Engineer: What is the target?

Analyst: It is an HTH lysR-type domain-containing protein from Pseudomonadota, possibly just one domain of it. The site is mostly helical, with a few adjoining loop residues. All structures and binding outcomes here are computed predictions, not measurements.

Engineer: The target sequence is: MRRTFNELYAFTVVARHRSFTSAAAHLGMSQSALSQTVKNLEENLGVRLLTRSTRSVSPTEAGERLLSRLGPQFDEMEDALEALNSDR

The starting design, a 94-residue minibinder, is: DEEIKKYFQIFLRFNDLMKLIFKELLYIIKESKNKKALKEARAGFTKFRKKFESTYKELKKAKSSSEAKKLVMKYVKEVFEILREFLDAFEKNQ

Predicted complex (target, then binder):
């Protein structure tokens, strides 16, 4: 998967899990690498996608918009791309 | 061929997701009021549309499932490169 596509996907996983720890485990990434990945995306876009406090992680209004529009499509596409790479 | 149709469907579904991604990124850029970034992003979207059109034509001519699969895999790779360039336009104009 490409860096930019992976950054958007990583964001959707963090937003759904509302936890960097849980999302990092799901993605097979370190928590620090995942946090930096989402931070890079936010910097590139010039917009905050997550609100982070000492107690919680949640999507911003912009983050919710991206999650609702892209989240389901990423799940379907991941299955399709895996099928594309198989020997079946 | 049923297997060619399956790869055609993967191609169309991937394109639908990428259109959504590009549209949402364009919305964010437009709201930022960064005209330089918007101009470059629109050029990237045009490149994406041209790649879709050329690949669509090739898929219609595909004679085997192997050929169709290769065309779709090439398209996916090329569109990911365009998406990368799309975000690089933000970085260059900050």
């Amino acid at each position: 998967m490409r860096r930019t596509f992976n950054e958007l996907y990583a964001f959707t996983v963090v937003a759904r899990h509302r936890s960097f720890t849980s999302a990092a485990a799901h993605l097979g990434m370190s928590q620090s690498a995942l946090s930096q990945t989402v931070k890079n995306l936010e910097e590139n876009l010039g917009v905050r996608l997550l609100t982070r406090s000492t107690r919680s992680v949640s999507p911003t209004e912009a983050g919710e918009r991206l999650l609702s529009r892209l989240g389901p499509q990423f799940d379907e596409m991941e299955d399709a791309l895996e099928a594309l790479n198989s020997d079946r | 061929d049923e297997e060619i149709k399956k790869y055609f469907q993967i191609f169309l579904r991937f394109n639908d997701l990428m259109k959504l991604i590009f549209k949402e990124l364009l919305y964010i850029i437009k709201e930022s009021k960064n005209k330089k970034a918007l101009k470059e992003a629109r050029a990237g979207f045009t490149k994406f549309r041209k790649k879709f059109e050329s690949t669509y034509k090739e898929l219609k001519k595909a004679k085997s499932s192997s050929e169709a699969k290769k065309l779709v895999m090439k398209y996916v790779k090329e569109v990911f490169e365009i998406l990368r360039e799309f975000l690089d336009a933000f970085e260059k104009n900050q």

How do they meet?

Analyst: Binder helix 1 lays L17 and I21 across a hydrophobic patch around target F5, L70 and F74, while its R13 and E24 form salt bridges. Helix 3 runs from target L84 past F5 to N44.

Engineer: What does the replacement L87S, in helix 3, do?

Analyst: Predicted affinity is higher. The leucine rests against target T4, whereas serine hydrogen-bonds to it, so a small polar group may suit that threonine better. This variant becomes the best design so far.

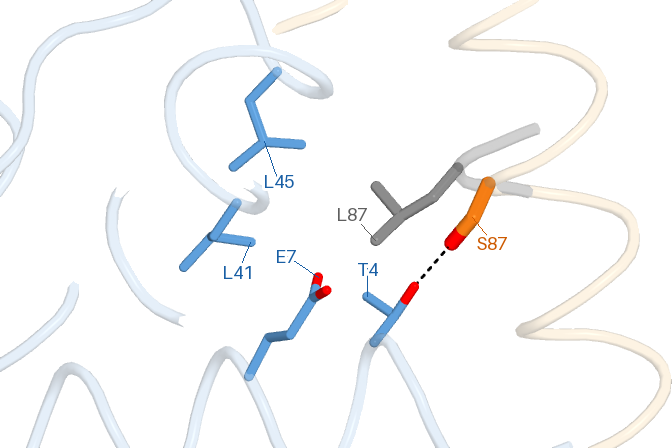
L87S beside target T4, E7, L41 and L45, with the old side chain gray, the new one orange and target residues blue. Here and below, any dashes link polar atoms that lie close in one sampled model; the text follows the consensus of the predictions, so the two can differ.

Engineer: And V72L, in the same helix?

Analyst: Predicted affinity is about the same. Valine only grazes target L84 and the longer leucine settles against it, but the fuller contact brings no clear gain. V72 stays.

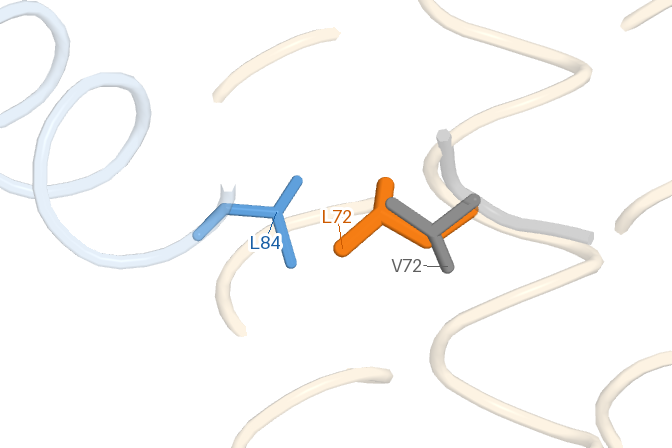
V72L beside target L84.

Engineer: What about L20T, in helix 1?

Analyst: It raises predicted affinity. Leucine only brushes target R69, L70 and Q73. Threonine sits against the first two and hydrogen-bonds to Q73, so its methyl and hydroxyl seem to match this mixed surface. T20 is carried forward.

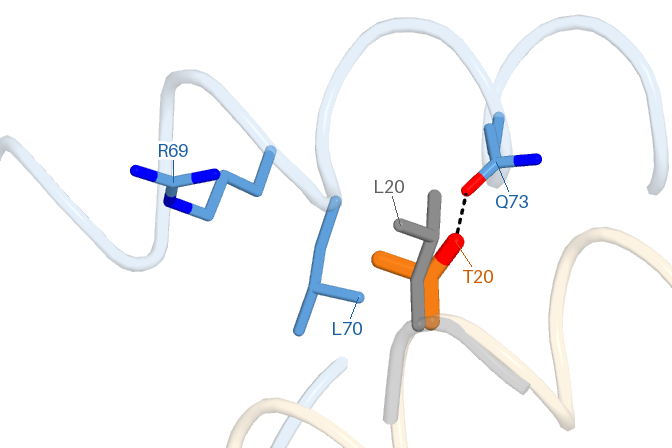
L20T with target R69, L70 and Q73.

Engineer: Suppose helix 1 takes R13I and M18Y together?

Analyst: Predicted affinity is far lower. Isoleucine touches target E76 and A80 but cannot make arginine's salt bridge to E76. Tyrosine meets target F5, as methionine does, and binder L83 loses target T4. The lost charge pair or the bulkier ring could be responsible, and neither replacement is kept.

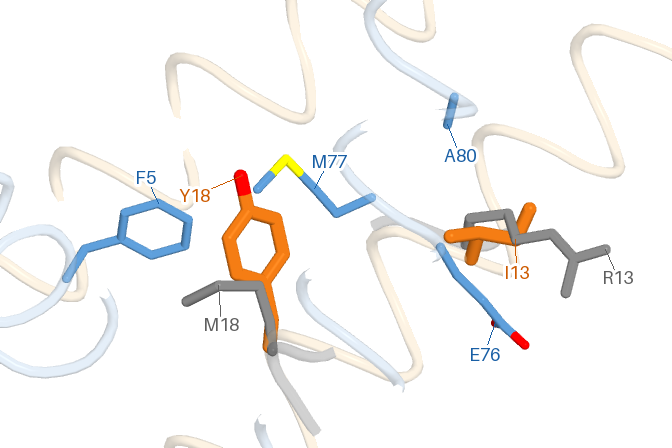
R13I and M18Y with target F5, E76, M77 and A80.

Engineer: How does F80V, in helix 3, fare?

Analyst: Far lower in predicted affinity. Phenylalanine lies against target R2 and F5, while valine reaches only R2. It is probably too short to cover the hydrophobic F5, so F80 remains.

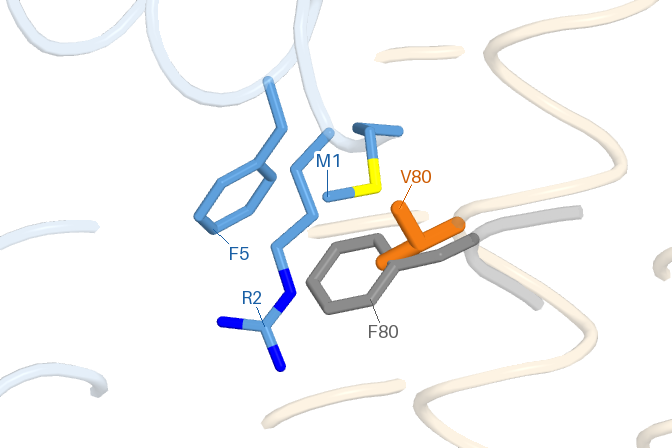
F80V near target M1, R2 and F5.

Engineer: And R84N, one turn along?

Analyst: Predicted affinity is higher. Arginine hardly reaches target M1. Asparagine hydrogen-bonds to the backbone of M1 and T4 and to the T4 side chain, and leans on R3. Its short amide appears well suited to the start of this target helix. Binder S87 shifts its hydrogen bond from T4 to N44, and D88 replaces E91 as the partner of target R3. This is now the best design so far.

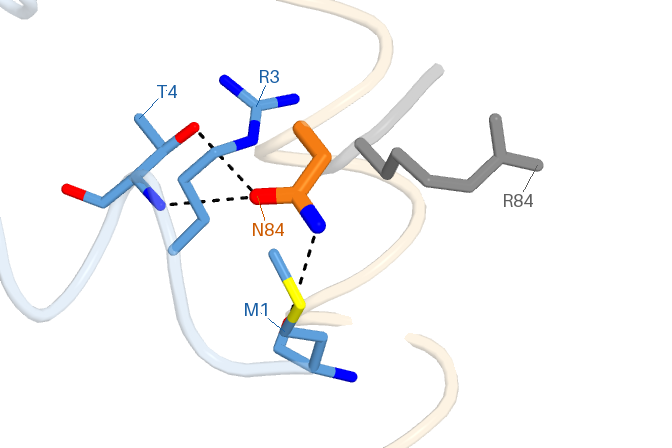
R84N with target M1, R3 and T4.

Engineer: What happens with Y27D, in helix 1?

Analyst: Predicted affinity hardly moves. Tyrosine lies against target R65, while aspartate finds no lasting partner. Binder E31 gains a salt bridge to R65, which may compensate. Y27 is retained.

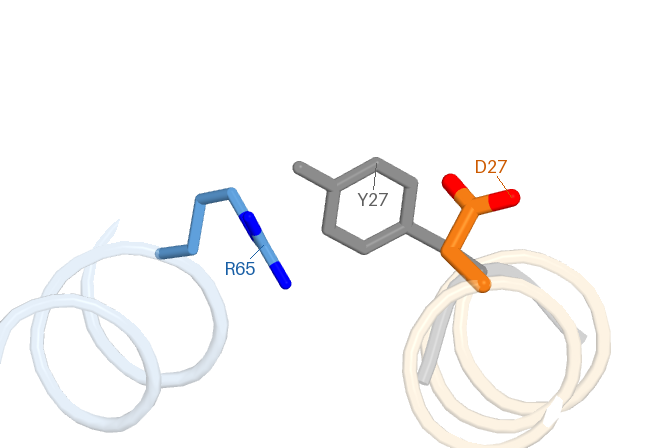
Y27D near target R65.

Engineer: And F80L?

Analyst: It leaves predicted affinity about level. Leucine keeps both of phenylalanine's contacts, target R2 and F5. Set beside valine, this suggests that reaching F5 matters more than having a ring. The design keeps F80.

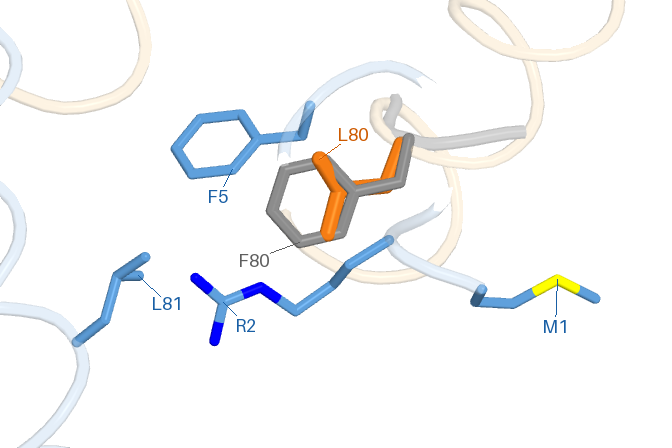
F80L with target M1, R2, F5 and L81.

Engineer: What about R13E in helix 1 with D88E in helix 3?

Analyst: Predicted affinity is lower. E13 gives up the salt bridge to target E76 and only skims M77 and A80. E88 keeps aspartate's charge but loses its salt bridge to target R3. Either loss could matter, and both replacements are dropped.

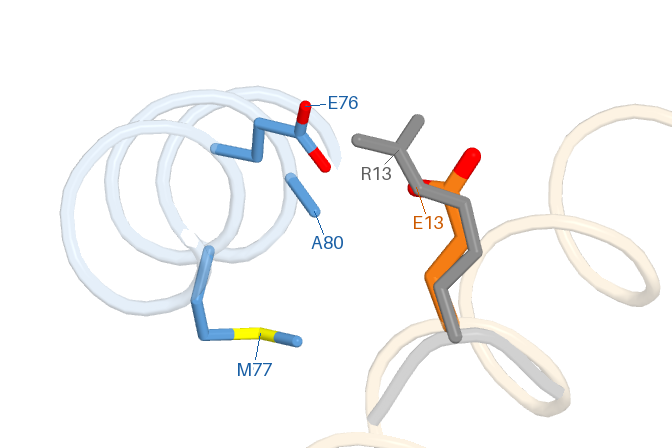
R13E near target E76, M77 and A80.

Engineer: Does K6M, early in helix 1, change anything?

Analyst: Predicted affinity is essentially unchanged. Neither lysine nor methionine holds a steady contact with the target in this design, so there seems little to gain or lose. K6 stays.

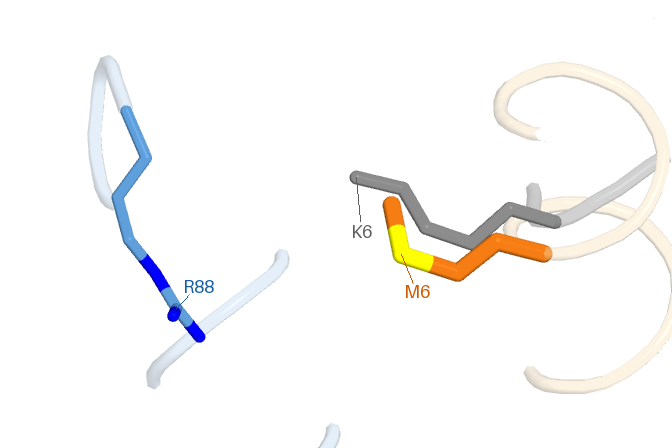
K6M with target R88.

Engineer: And its neighbour, Y7H?

Analyst: Predicted affinity comes out similar. The smaller histidine loosens tyrosine's contact with target L84, while binder K69 gains a hydrogen bond to that residue's backbone, perhaps offsetting it. Y7 remains.

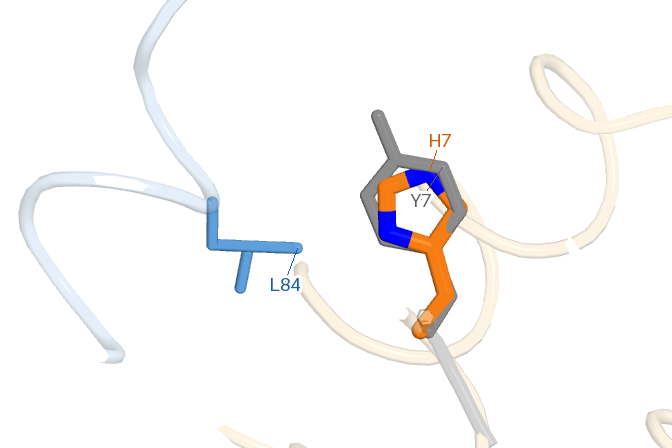
Y7H beside target L84.

Engineer: What of S32K in helix 1 with F90M in helix 3?

Analyst: Predicted affinity is higher. Serine has no stable target contact, but the longer lysine reaches the loop at target G46 and hydrogen-bonds to its backbone. Methionine preserves phenylalanine's contact with target L45. Elsewhere, binder K6 gains a salt bridge to target D87, and S87 loses its bond to N44. The credit cannot be divided, and both replacements enter the best design so far.

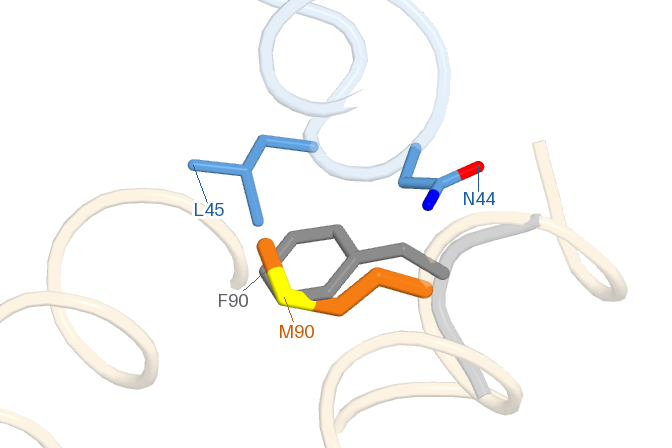
F90M with target N44 and L45.

Engineer: How about E24Y, in helix 1?

Analyst: It lowers predicted affinity. Glutamate forms salt bridges with target R65 and R69 and touches L66. Tyrosine contacts L45 and L66 but leaves both arginines without that negative partner, which likely outweighs the hydrophobic gain. E24 is kept.

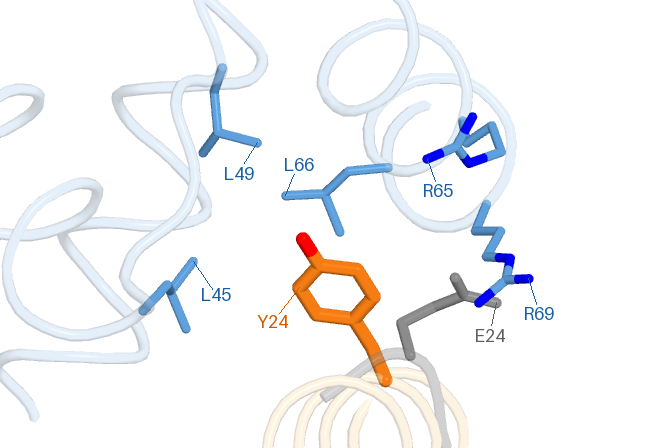
E24Y among target L45, L49, R65, L66 and R69.

Engineer: And K6R together with V76R, in helix 3?

Analyst: Predicted affinity shows no clear change. R6 preserves the salt bridge to target D87 and adds contact with L84. R76 trades valine's hydrophobic contact with target L81 for a positive charge near target R2. The effects may cancel, and neither is adopted.

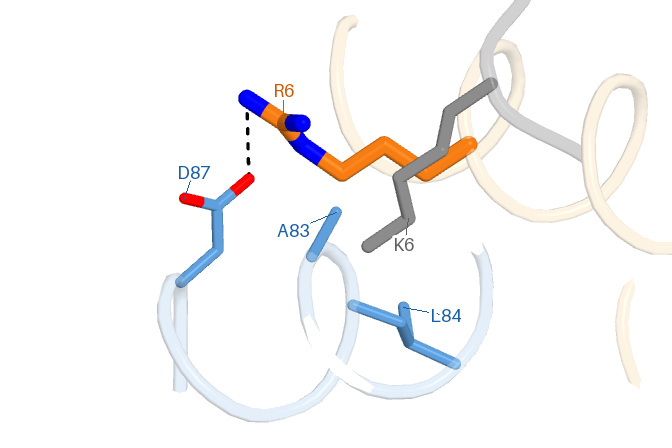
K6R with target A83, L84 and D87.

Engineer: What does M73L do in helix 3?

Analyst: Predicted affinity holds steady. Both side chains are hydrophobic and both rest on target L84, so they appear interchangeable. M73 stays.

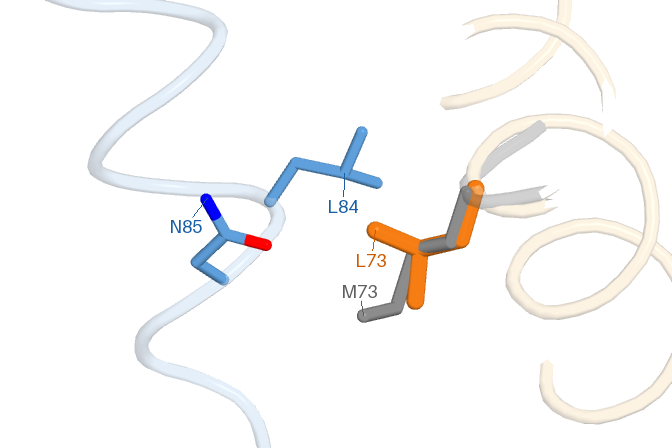
M73L near target L84 and N85.

Engineer: And K6Q with I28L, both in helix 1?

Analyst: The pair gives lower predicted affinity. Glutamine exchanges the salt bridge to target D87 for hydrogen bonds to D87 and the A83 backbone, and touches L84. L28 meets target L45 more fully than isoleucine does, but binder L25 loses L45, and L17 loses target M77. The lost charge pair or this rearrangement could explain it. Neither replacement goes forward.

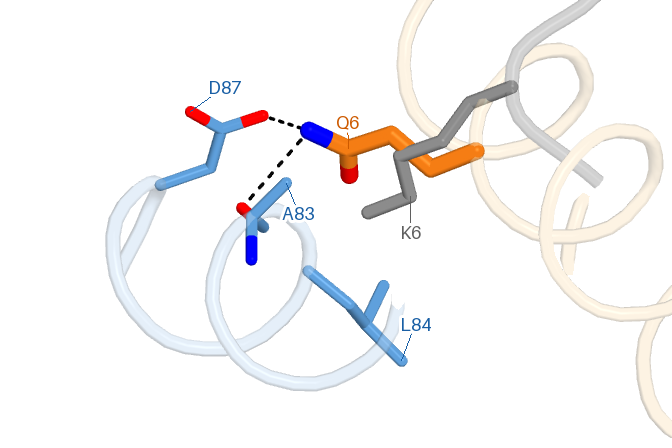
K6Q with target A83, L84 and D87.

Engineer: What about F14Y, in helix 1?

Analyst: Predicted affinity is much the same. Either ring lies against target M77, and the added hydroxyl finds no target partner. F14 remains.

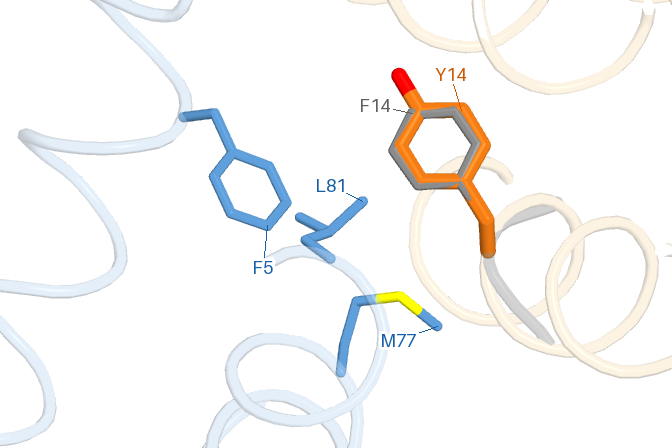
F14Y with target F5, M77 and L81.

Engineer: Which design is best overall?

Analyst: The one carrying L20T, S32K, R84N, L87S and F90M. Its predicted affinity is far higher than the starting design's, and its interface is modelled with confidence.

Its sequence is: DEEIKKYFQIFLRFNDLMKTIFKELLYIIKEKKNKKALKEARAGFTKFRKKFESTYKELKKAKSSSEAKKLVMKYVKEVFEILNEFSDAMEKNQ

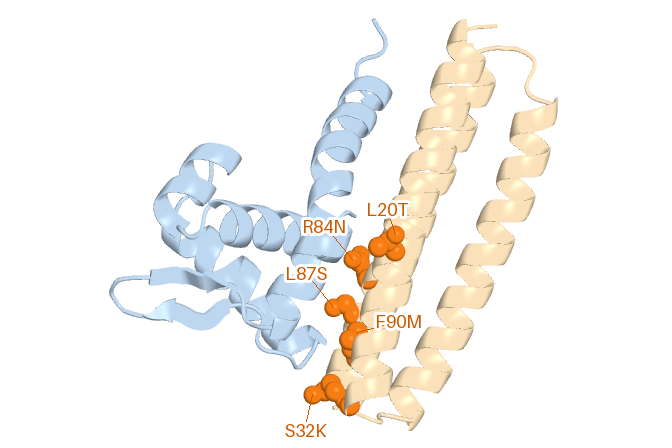
The final complex, with the target pale blue, the binder pale orange and side chains that differ from the start as orange spheres.

Engineer: So what does this target want from a binder?

Analyst: The predictions favor a hydrophobic centre bordered by well-matched polar groups. Binder L17, M18, I21, F80 and L83 surround target F5, and position 80 needs enough reach, with phenylalanine or leucine preferred to valine. F14 covers target M77, L25 and M90 cover L45, and the contacts around target L84 tolerate modest changes.

At the borders, they favor small polar side chains: T20 near target Q73, and N84 and S87 by T4. K32, reaching the G46 backbone, is supported only in combination with M90. Binder E24 should stay acidic for target R65 and R69. The models also argue against breaking the charge pairs from binder R13 to target E76, D88 to R3 and K6 to D87, though those losses come only in paired replacements. Above all, they disfavor uncovering F5 or trading a well-placed salt bridge for extra hydrophobic contact.